The target was an antitoxin SocA-like Panacea domain-containing protein from Pseudomonadota.

Target sequence: MSNKAQDVALYISNHFHYVWESLGFFDLQRLLYLAQGWHLATGKGPLFSDSIGAHRTAPLVIAVKGVVPLQEMLPHPELTPEAEAFLDSFCTTYGIADARAVKEQVDRSDGAWRLTQAIAGEGATVSHDLMRATFRLMLLDHAETSRRMRETQIAAQVMRAEGSNVVAFRLG

Starting minibinder: MSEIDWRKIALEVLDALLSGSPDSLEAYVALALIKLRKQGTPRAIAAAALIRLMYEKYERGEKIDESEVEEFRSLVKED

The two are predicted to dock like this:
Amino acid sequence: MSNKAQDVALYISNHFHYVWESLGFFDLQRLLYLAQGWHLATGKGPLFSDSIGAHRTAPLVIAVKGVVPLQEMLPHPELTPEAEAFLDSFCTTYGIADARAVKEQVDRSDGAWRLTQAIAGEGATVSHDLMRATFRLMLLDHAETSRRMRETQIAAQVMRAEGSNVVAFRLG
Amino acid sequence: MSEIDWRKIALEVLDALLSGSPDSLEAYVALALIKLRKQGTPRAIAAAALIRLMYEKYERGEKIDESEVEEFRSLVKED
């Protein structure tokens, strides 16, 4: 069903041990927040059962005691196969970003933890529904931008290639 | 003129989503999103995110959760 945030944190820490120069406590917390939010956006429900609080410095999963990256891999986390597949893709995606880019994405003023903090105060639980909704919006904005770029490029190519062969298309 | 009419529009869109009213629902959602973004407060931004999620679920034929409705109403009712 749902996983424990500590096991998700171990999986993330084991991956980022080899990818980033260092993984700080708040960097790990931001990655946990992003993993939960993107998983909720898939429609499959929460990745982990532990709650996220809207704290001053970052969204914080209190249940996760500091996980310190080691030179060797930490004990194997107990995750569902679906969670492992999701996290493999998630870690690959964020592994090519740096910690600043992750922080900027998490700190958006229209993001779930910032909104929760502003509305309900420091430490308030960030609801799954708000996380799902705000992360879905980020998906839609990204797809819309890409679609507009492709449409503009295609239109330019059609206009150059066909010259005057646009009569039927212009009626629409 | 620019009163708190965004709450009225937001609640009207919610009612339309829950009743399954097909006519002009896309336009009502678009208007609500414009008004909520113009208002720009944290409550309005959160409400905009939830209304978009609920509309996506409506379009896919998915059930809108009672928790989503309750959270939306809470955001809209308080100043």

All structures and outcomes described here came from computation, and none from measurement.

## Candidate 1: positions 49 and 71

Changing the binder's alanine 49 to arginine and glutamate 71 to tyrosine was predicted to weaken binding, and left no reliable pose. Ala49 had rested against target Ala133, while Glu71 had hydrogen-bonded to target Ser127. Crowding or the loss of that bond could have been responsible.

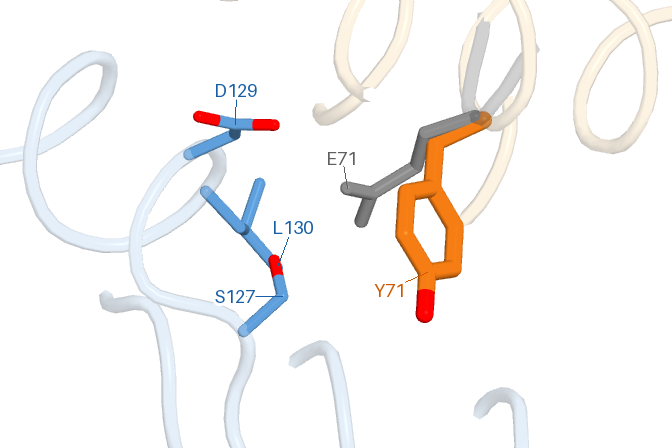
Glutamate 71 to tyrosine on the earlier pose near target Ser127, Asp129 and Leu130, with the old side chain gray, the new one orange and target residues blue. Throughout, dashed lines are the polar contacts of just the one model drawn; the description keeps to bonds found in a majority of the models.

## Candidate 2: positions 52 and 56

With arginine 52 changed to lysine and glutamate 56 to histidine, the design was predicted to bind worse, and its placement became uncertain. Arg52 had lain against target Leu137, and Glu56 had formed a salt bridge with target Arg136. Histidine lacks the negative charge for that bridge, though the lysine may also have contributed.

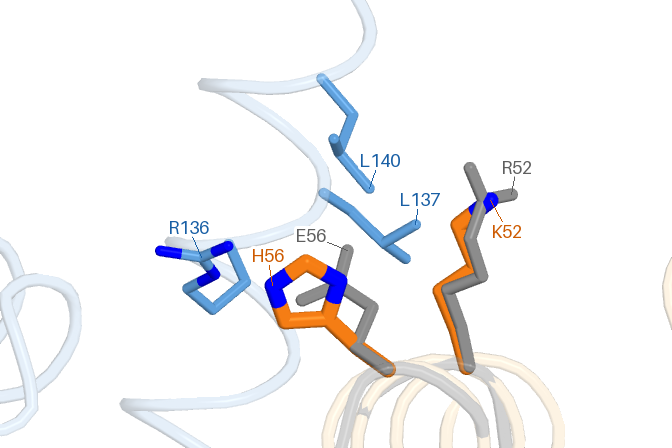
Arginine 52 to lysine and glutamate 56 to histidine on the earlier pose, near target Arg136, Leu137 and Leu140.

## Candidate 3: position 46

Alanine 46 to tyrosine was predicted to be damaging. The alanine had only grazed target Leu115, Ile119 and Leu130. With tyrosine, no convincing pose emerged, suggesting that the space was too small for an aromatic ring.

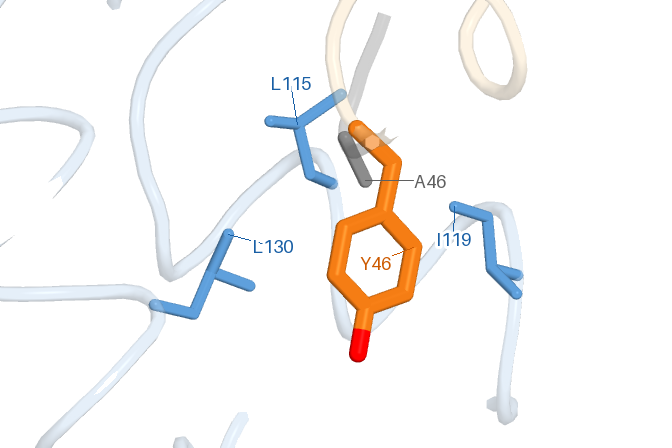
Alanine 46 to tyrosine beside target Leu115, Ile119 and Leu130.

## Candidate 4: positions 43 and 53

Arginine 43 to tyrosine, together with leucine 53 to tyrosine, gave a candidate predicted to bind more weakly. Arg43 had leaned on target Ile119, and Leu53 on target Arg132 and Ala133. The complex could no longer be modelled reliably, and either ring might have fitted poorly.

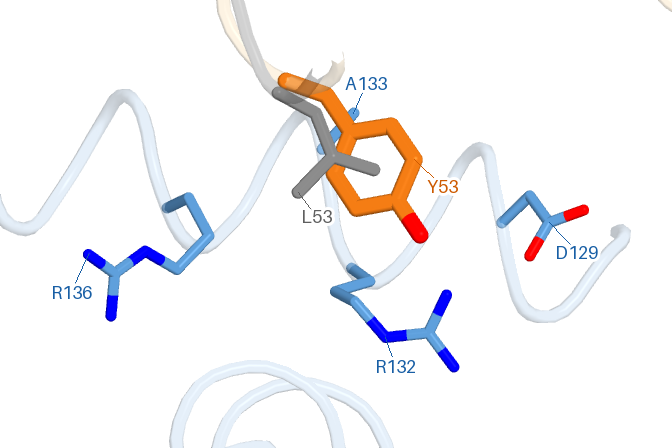
Leucine 53 to tyrosine on the earlier pose, near target Asp129, Arg132, Ala133 and Arg136.

## Candidate 5: position 68

Glutamate 68 to alanine, in helix 4, was predicted to make binding much tighter. The glutamate had formed a salt bridge with target Arg132, but had also pressed against the similarly charged target Asp129. Alanine still touched Asp129 and gained a backbone hydrogen bond to it. Removing the repulsion and allowing that bond probably outweighed the lost bridge. This became the best design so far.

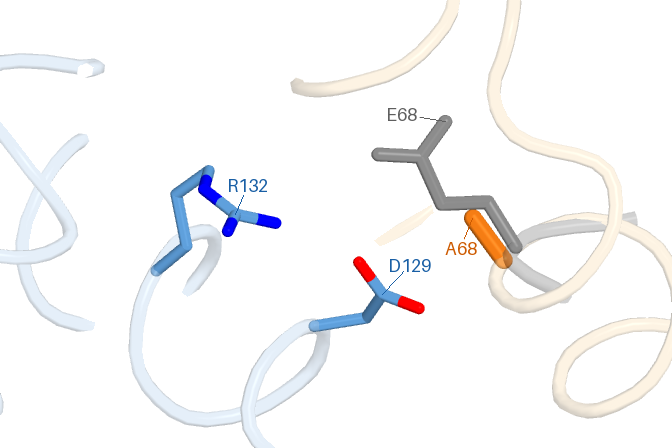
Glutamate 68 to alanine beside target Asp129 and Arg132.

## Candidate 6: positions 56 and 71

When glutamate 56 and glutamate 71 both became aspartate, the candidate was predicted to bind far worse than the best design so far. Asp71 kept the hydrogen bond to target Ser127 and remained near target Asp129. Asp56, one carbon shorter than glutamate, lost the salt bridge to target Arg136 and merely brushed target Leu140. Insufficient reach at position 56 was the likelier cause, although neither edit was tested alone.

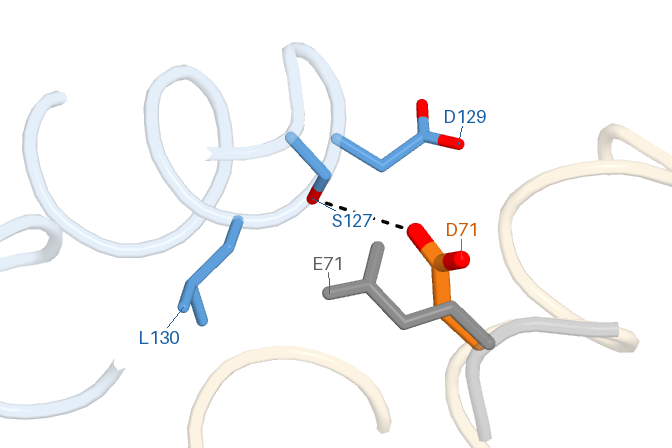
Glutamate 71 to aspartate near target Ser127, Asp129 and Leu130.

## Candidate 7: positions 68 and 71

Alanine 68 to lysine with glutamate 71 to aspartate was predicted to be very damaging. Lys68 formed a salt bridge with target Asp129, and binder Arg37 gained one with target Asp141. However, the binder shifted, losing the hydrogen bonds from its residues 67 and 68 to Asp129 and from residue 71 to target Ser127. Binder Arg60 also approached the positive target Arg132. The new charge pairs apparently could not make up for this disruption.

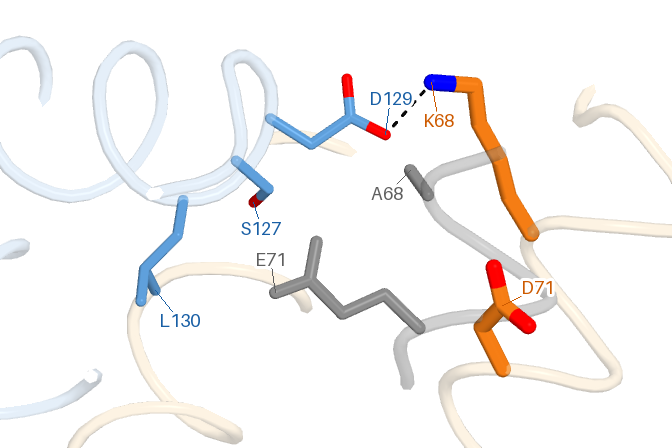
Alanine 68 to lysine and glutamate 71 to aspartate near target Ser127, Asp129 and Leu130.

## Candidate 8: position 65

Changing aspartate 65 to proline yielded a design predicted to bind much more weakly. This loop residue had placed a negative charge near target Asp129. Proline removed the charge and made only faint contact, but the pose moved. Its rigid backbone may have distorted the loop leading into helix 4.

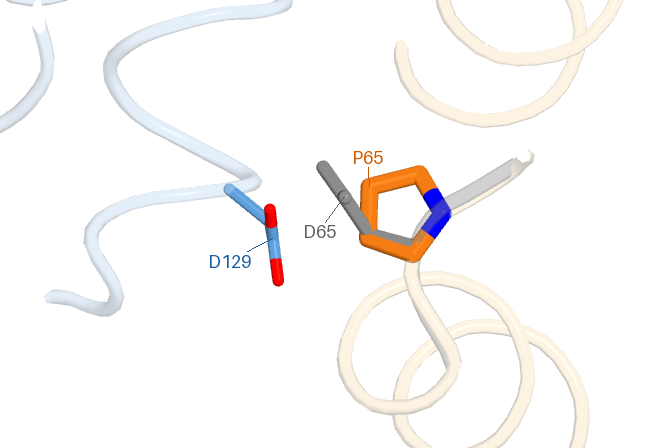
Aspartate 65 to proline near target Asp129, with the old binder laid onto the new pose.

## Candidate 9: positions 5 and 9

Aspartate 5 to glutamate and isoleucine 9 to leucine were together predicted to be advantageous. Neither helix 1 position had a stable contact with the target before or after. Elsewhere, binder Leu53 began packing against target Asp129, while binder Ala68 stopped doing so. These contacts did not clearly explain the gain, though both new residues generally favor helices. The pair was carried forward in the best design so far.

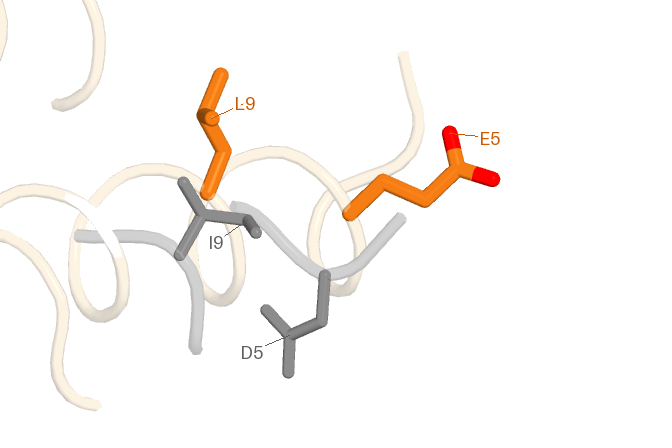
Aspartate 5 to glutamate and isoleucine 9 to leucine, with no target residue close enough to be drawn.

## Candidate 10: position 75

Leucine 75 to serine brought a large drop in predicted binding. The leucine, in helix 4, had packed against target Ile119. Small, polar serine probably could not replace that hydrophobic contact, and the binder had no dependable pose.

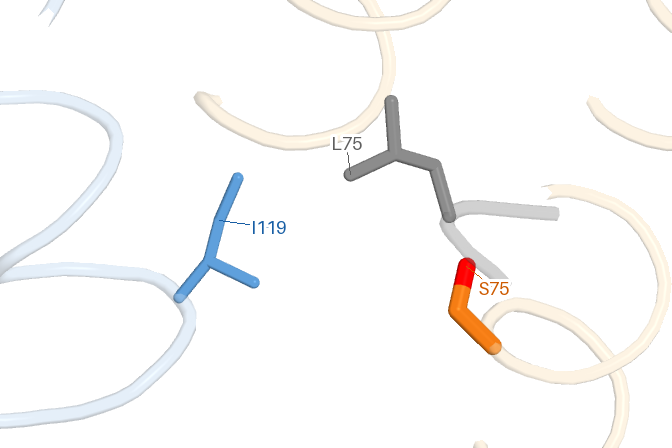
Leucine 75 to serine on the earlier pose, beside target Ile119.

## Candidate 11: position 52

With arginine 52 changed to tyrosine, the binder was predicted to bind more tightly. Arginine had touched target Leu137 and Leu140, and tyrosine kept both contacts while adding target Arg136. An uncharged ring plausibly suited two leucines and a positive neighbor better. Although binder Arg60 came near the like-charged target Arg132, this became the best design so far.

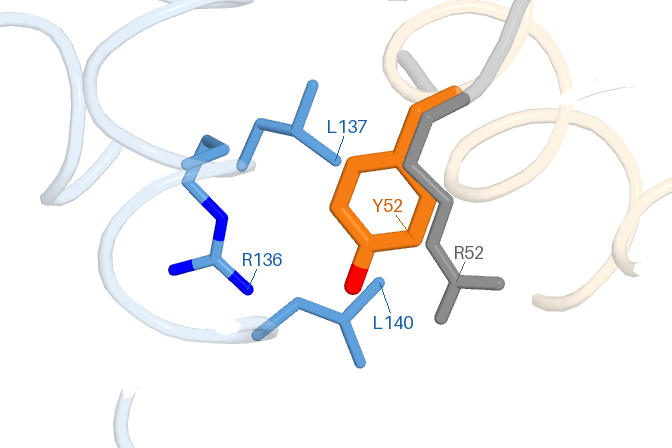
Arginine 52 to tyrosine beside target Arg136, Leu137 and Leu140.

## Candidate 12: positions 53 and 78

The combination of leucine 53 to tyrosine and glutamate 78 to glycine was predicted to bind worse. Tyr53 kept leucine's packing against target Arg132 and Ala133 and hydrogen-bonded to Arg132, but lost contact with target Asp129. Binder Asp65 gained a salt bridge to Arg132, while binder Arg60 traded that positive neighbor for target Arg136. Loop position 78 had no lasting target contact in either form. The added polar interactions were evidently insufficient.

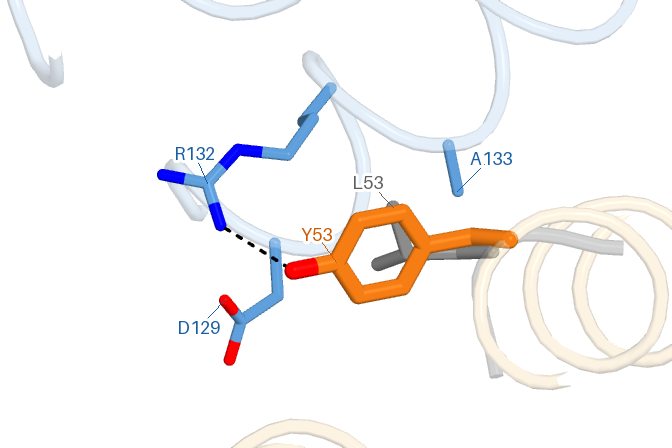
Leucine 53 to tyrosine beside target Asp129, Arg132 and Ala133.

## Candidate 13: position 43

Arginine 43 to phenylalanine was predicted to be highly damaging. Arginine had packed against target Ile119, which might seem a natural partner for a hydrophobic ring, yet no reliable pose remained. Taken with the earlier tyrosine, this suggested that the site suited a flexible chain better than a rigid ring.

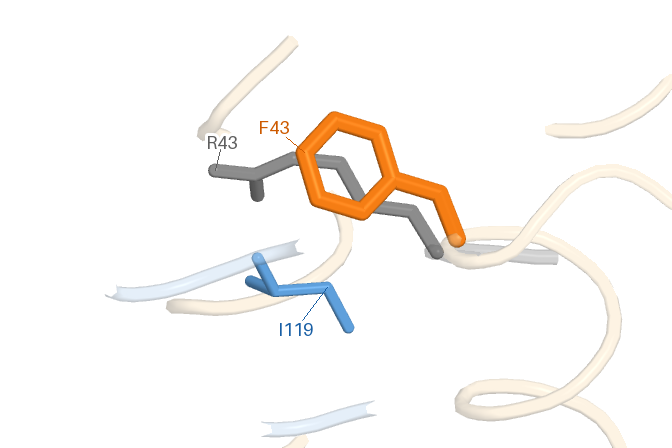
Arginine 43 to phenylalanine on the earlier pose, beside target Ile119.

## Candidate 14: position 53

Leucine 53 to tyrosine alone was predicted to bind far worse. The ring again hydrogen-bonded to target Arg132 and packed against it and target Ala133, losing target Asp129. The pose shifted, and binder Leu50 came against Ala133. Tyrosine seemed too bulky for leucine's place, though the contacts did not establish why the penalty had been smaller alongside glycine 78.

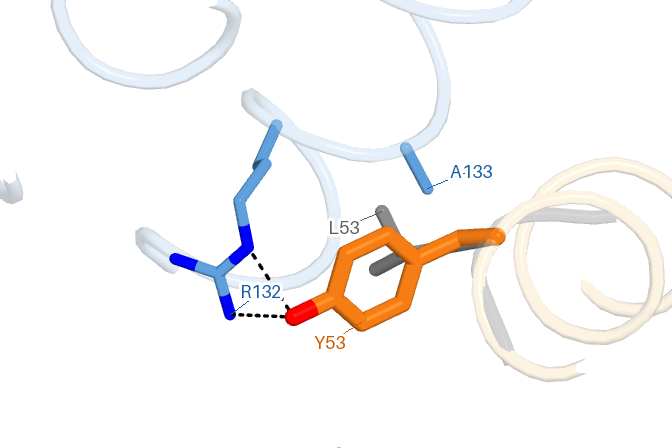
Leucine 53 to tyrosine near target Arg132 and Ala133, with the old binder laid onto the new pose.

## Candidate 15: positions 45 and 53

Pairing isoleucine 45 to leucine with leucine 53 to tyrosine sharply weakened predicted binding. In a displaced pose, residue 45 kept target Asp110 but lost target Leu115, and residue 53 retained only target Ala133. Since the tyrosine had been damaging by itself, the result said little about Leu45.

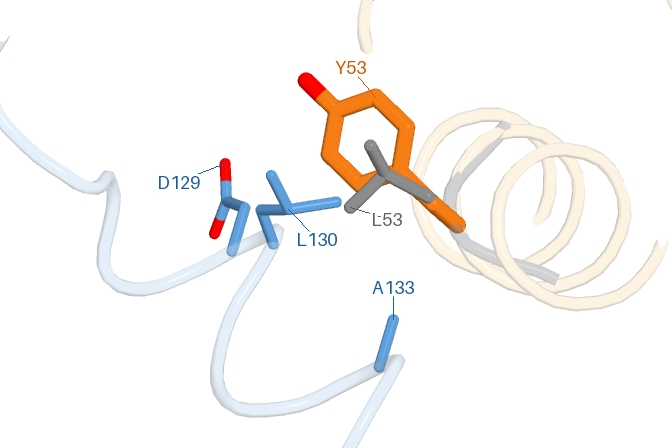
Leucine 53 to tyrosine near target Asp129, Leu130 and Ala133, with the old binder laid onto the new pose.

## Candidate 16: positions 34 and 45

Isoleucine 34 to lysine with isoleucine 45 to leucine produced a candidate predicted to bind better. Leu45 preserved the packing against target Asp110 and Leu115, while position 34, in helix 2, stayed out of steady contact. Binder Arg60 moved away from target Arg132, but binder Arg37 approached target Arg108, exchanging one possible repulsion for another. The contacts offered no clear explanation, and both edits entered the best design so far.

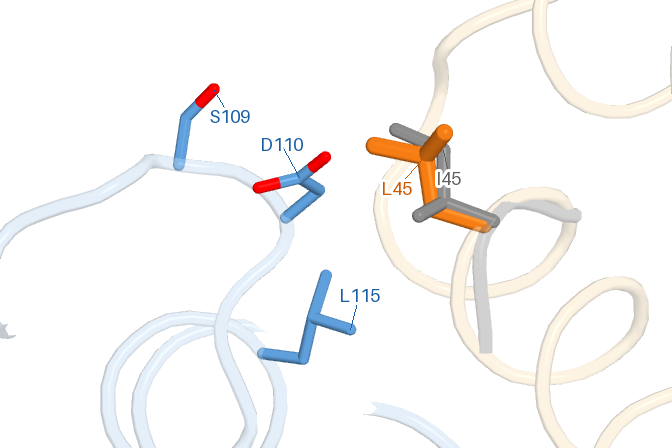
Isoleucine 45 to leucine beside target Ser109, Asp110 and Leu115.

## Candidate 17: positions 49 and 50

After alanine 49 was changed to asparagine and leucine 50 to valine, the design was predicted to bind much more weakly, with no trustworthy pose. Ala49 had fitted against target Ala133 and Thr134, and Leu50 against target Asp129. Asparagine may have crowded its site, or valine, shorter and less suited to helices, may have weakened the packing.

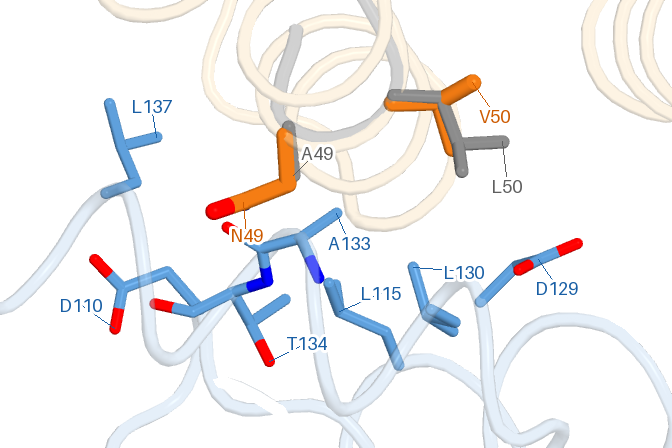
Alanine 49 to asparagine and leucine 50 to valine on the earlier pose, near target residues including Asp129, Ala133 and Thr134.

## The resulting design

Candidate 16 was the best overall, with a confidently modelled interface and far better predicted binding than the start. It carried the new residues Glu5, Leu9, Lys34, Leu45, Tyr52 and Ala68.

Final sequence: MSEIEWRKLALEVLDALLSGSPDSLEAYVALALKKLRKQGTPRALAAAALIYLMYEKYERGEKIDESAVEEFRSLVKED

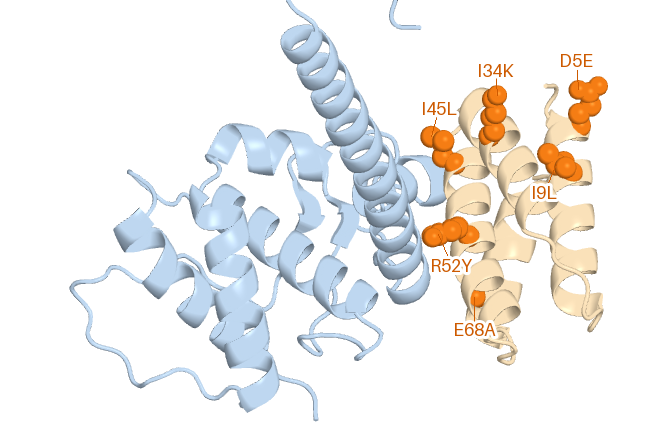
The final complex, with the target pale blue, the binder pale orange and the side chains that differ from the start as orange spheres.

## What the target wanted

The predictions favored close packing along binder helix 3. Pro42, a flexible Arg43 and Leu45 covered the target patch formed by Asp110, Leu115, Ala118 and Ile119, supported by hydrophobic Leu75 from helix 4. Small alanines at binder positions 46 and 49 and leucines at 50 and 53 suited the middle of the interface. An aromatic ring was favored at binder position 52, against target Arg136, Leu137 and Leu140.

Among polar contacts, the predictions favored a binder glutamate at 56, long enough to reach target Arg136. The best design also paired its Arg37 with target Asp141 and its Glu71 with target Ser127. Target Asp129 was best met by binder Ser67 and a small, neutral residue at 68, both hydrogen-bonding to it.

The predictions argued against rings at binder positions 43, 46 and 53, proline at 65, serine at 75 and glutamate at 68. Larger residues at 49 and shorter acids at 56 and 71 also fared poorly, though only in combined edits. An extra salt bridge or hydrogen bond was not enough when the binder shifted out of its established fit.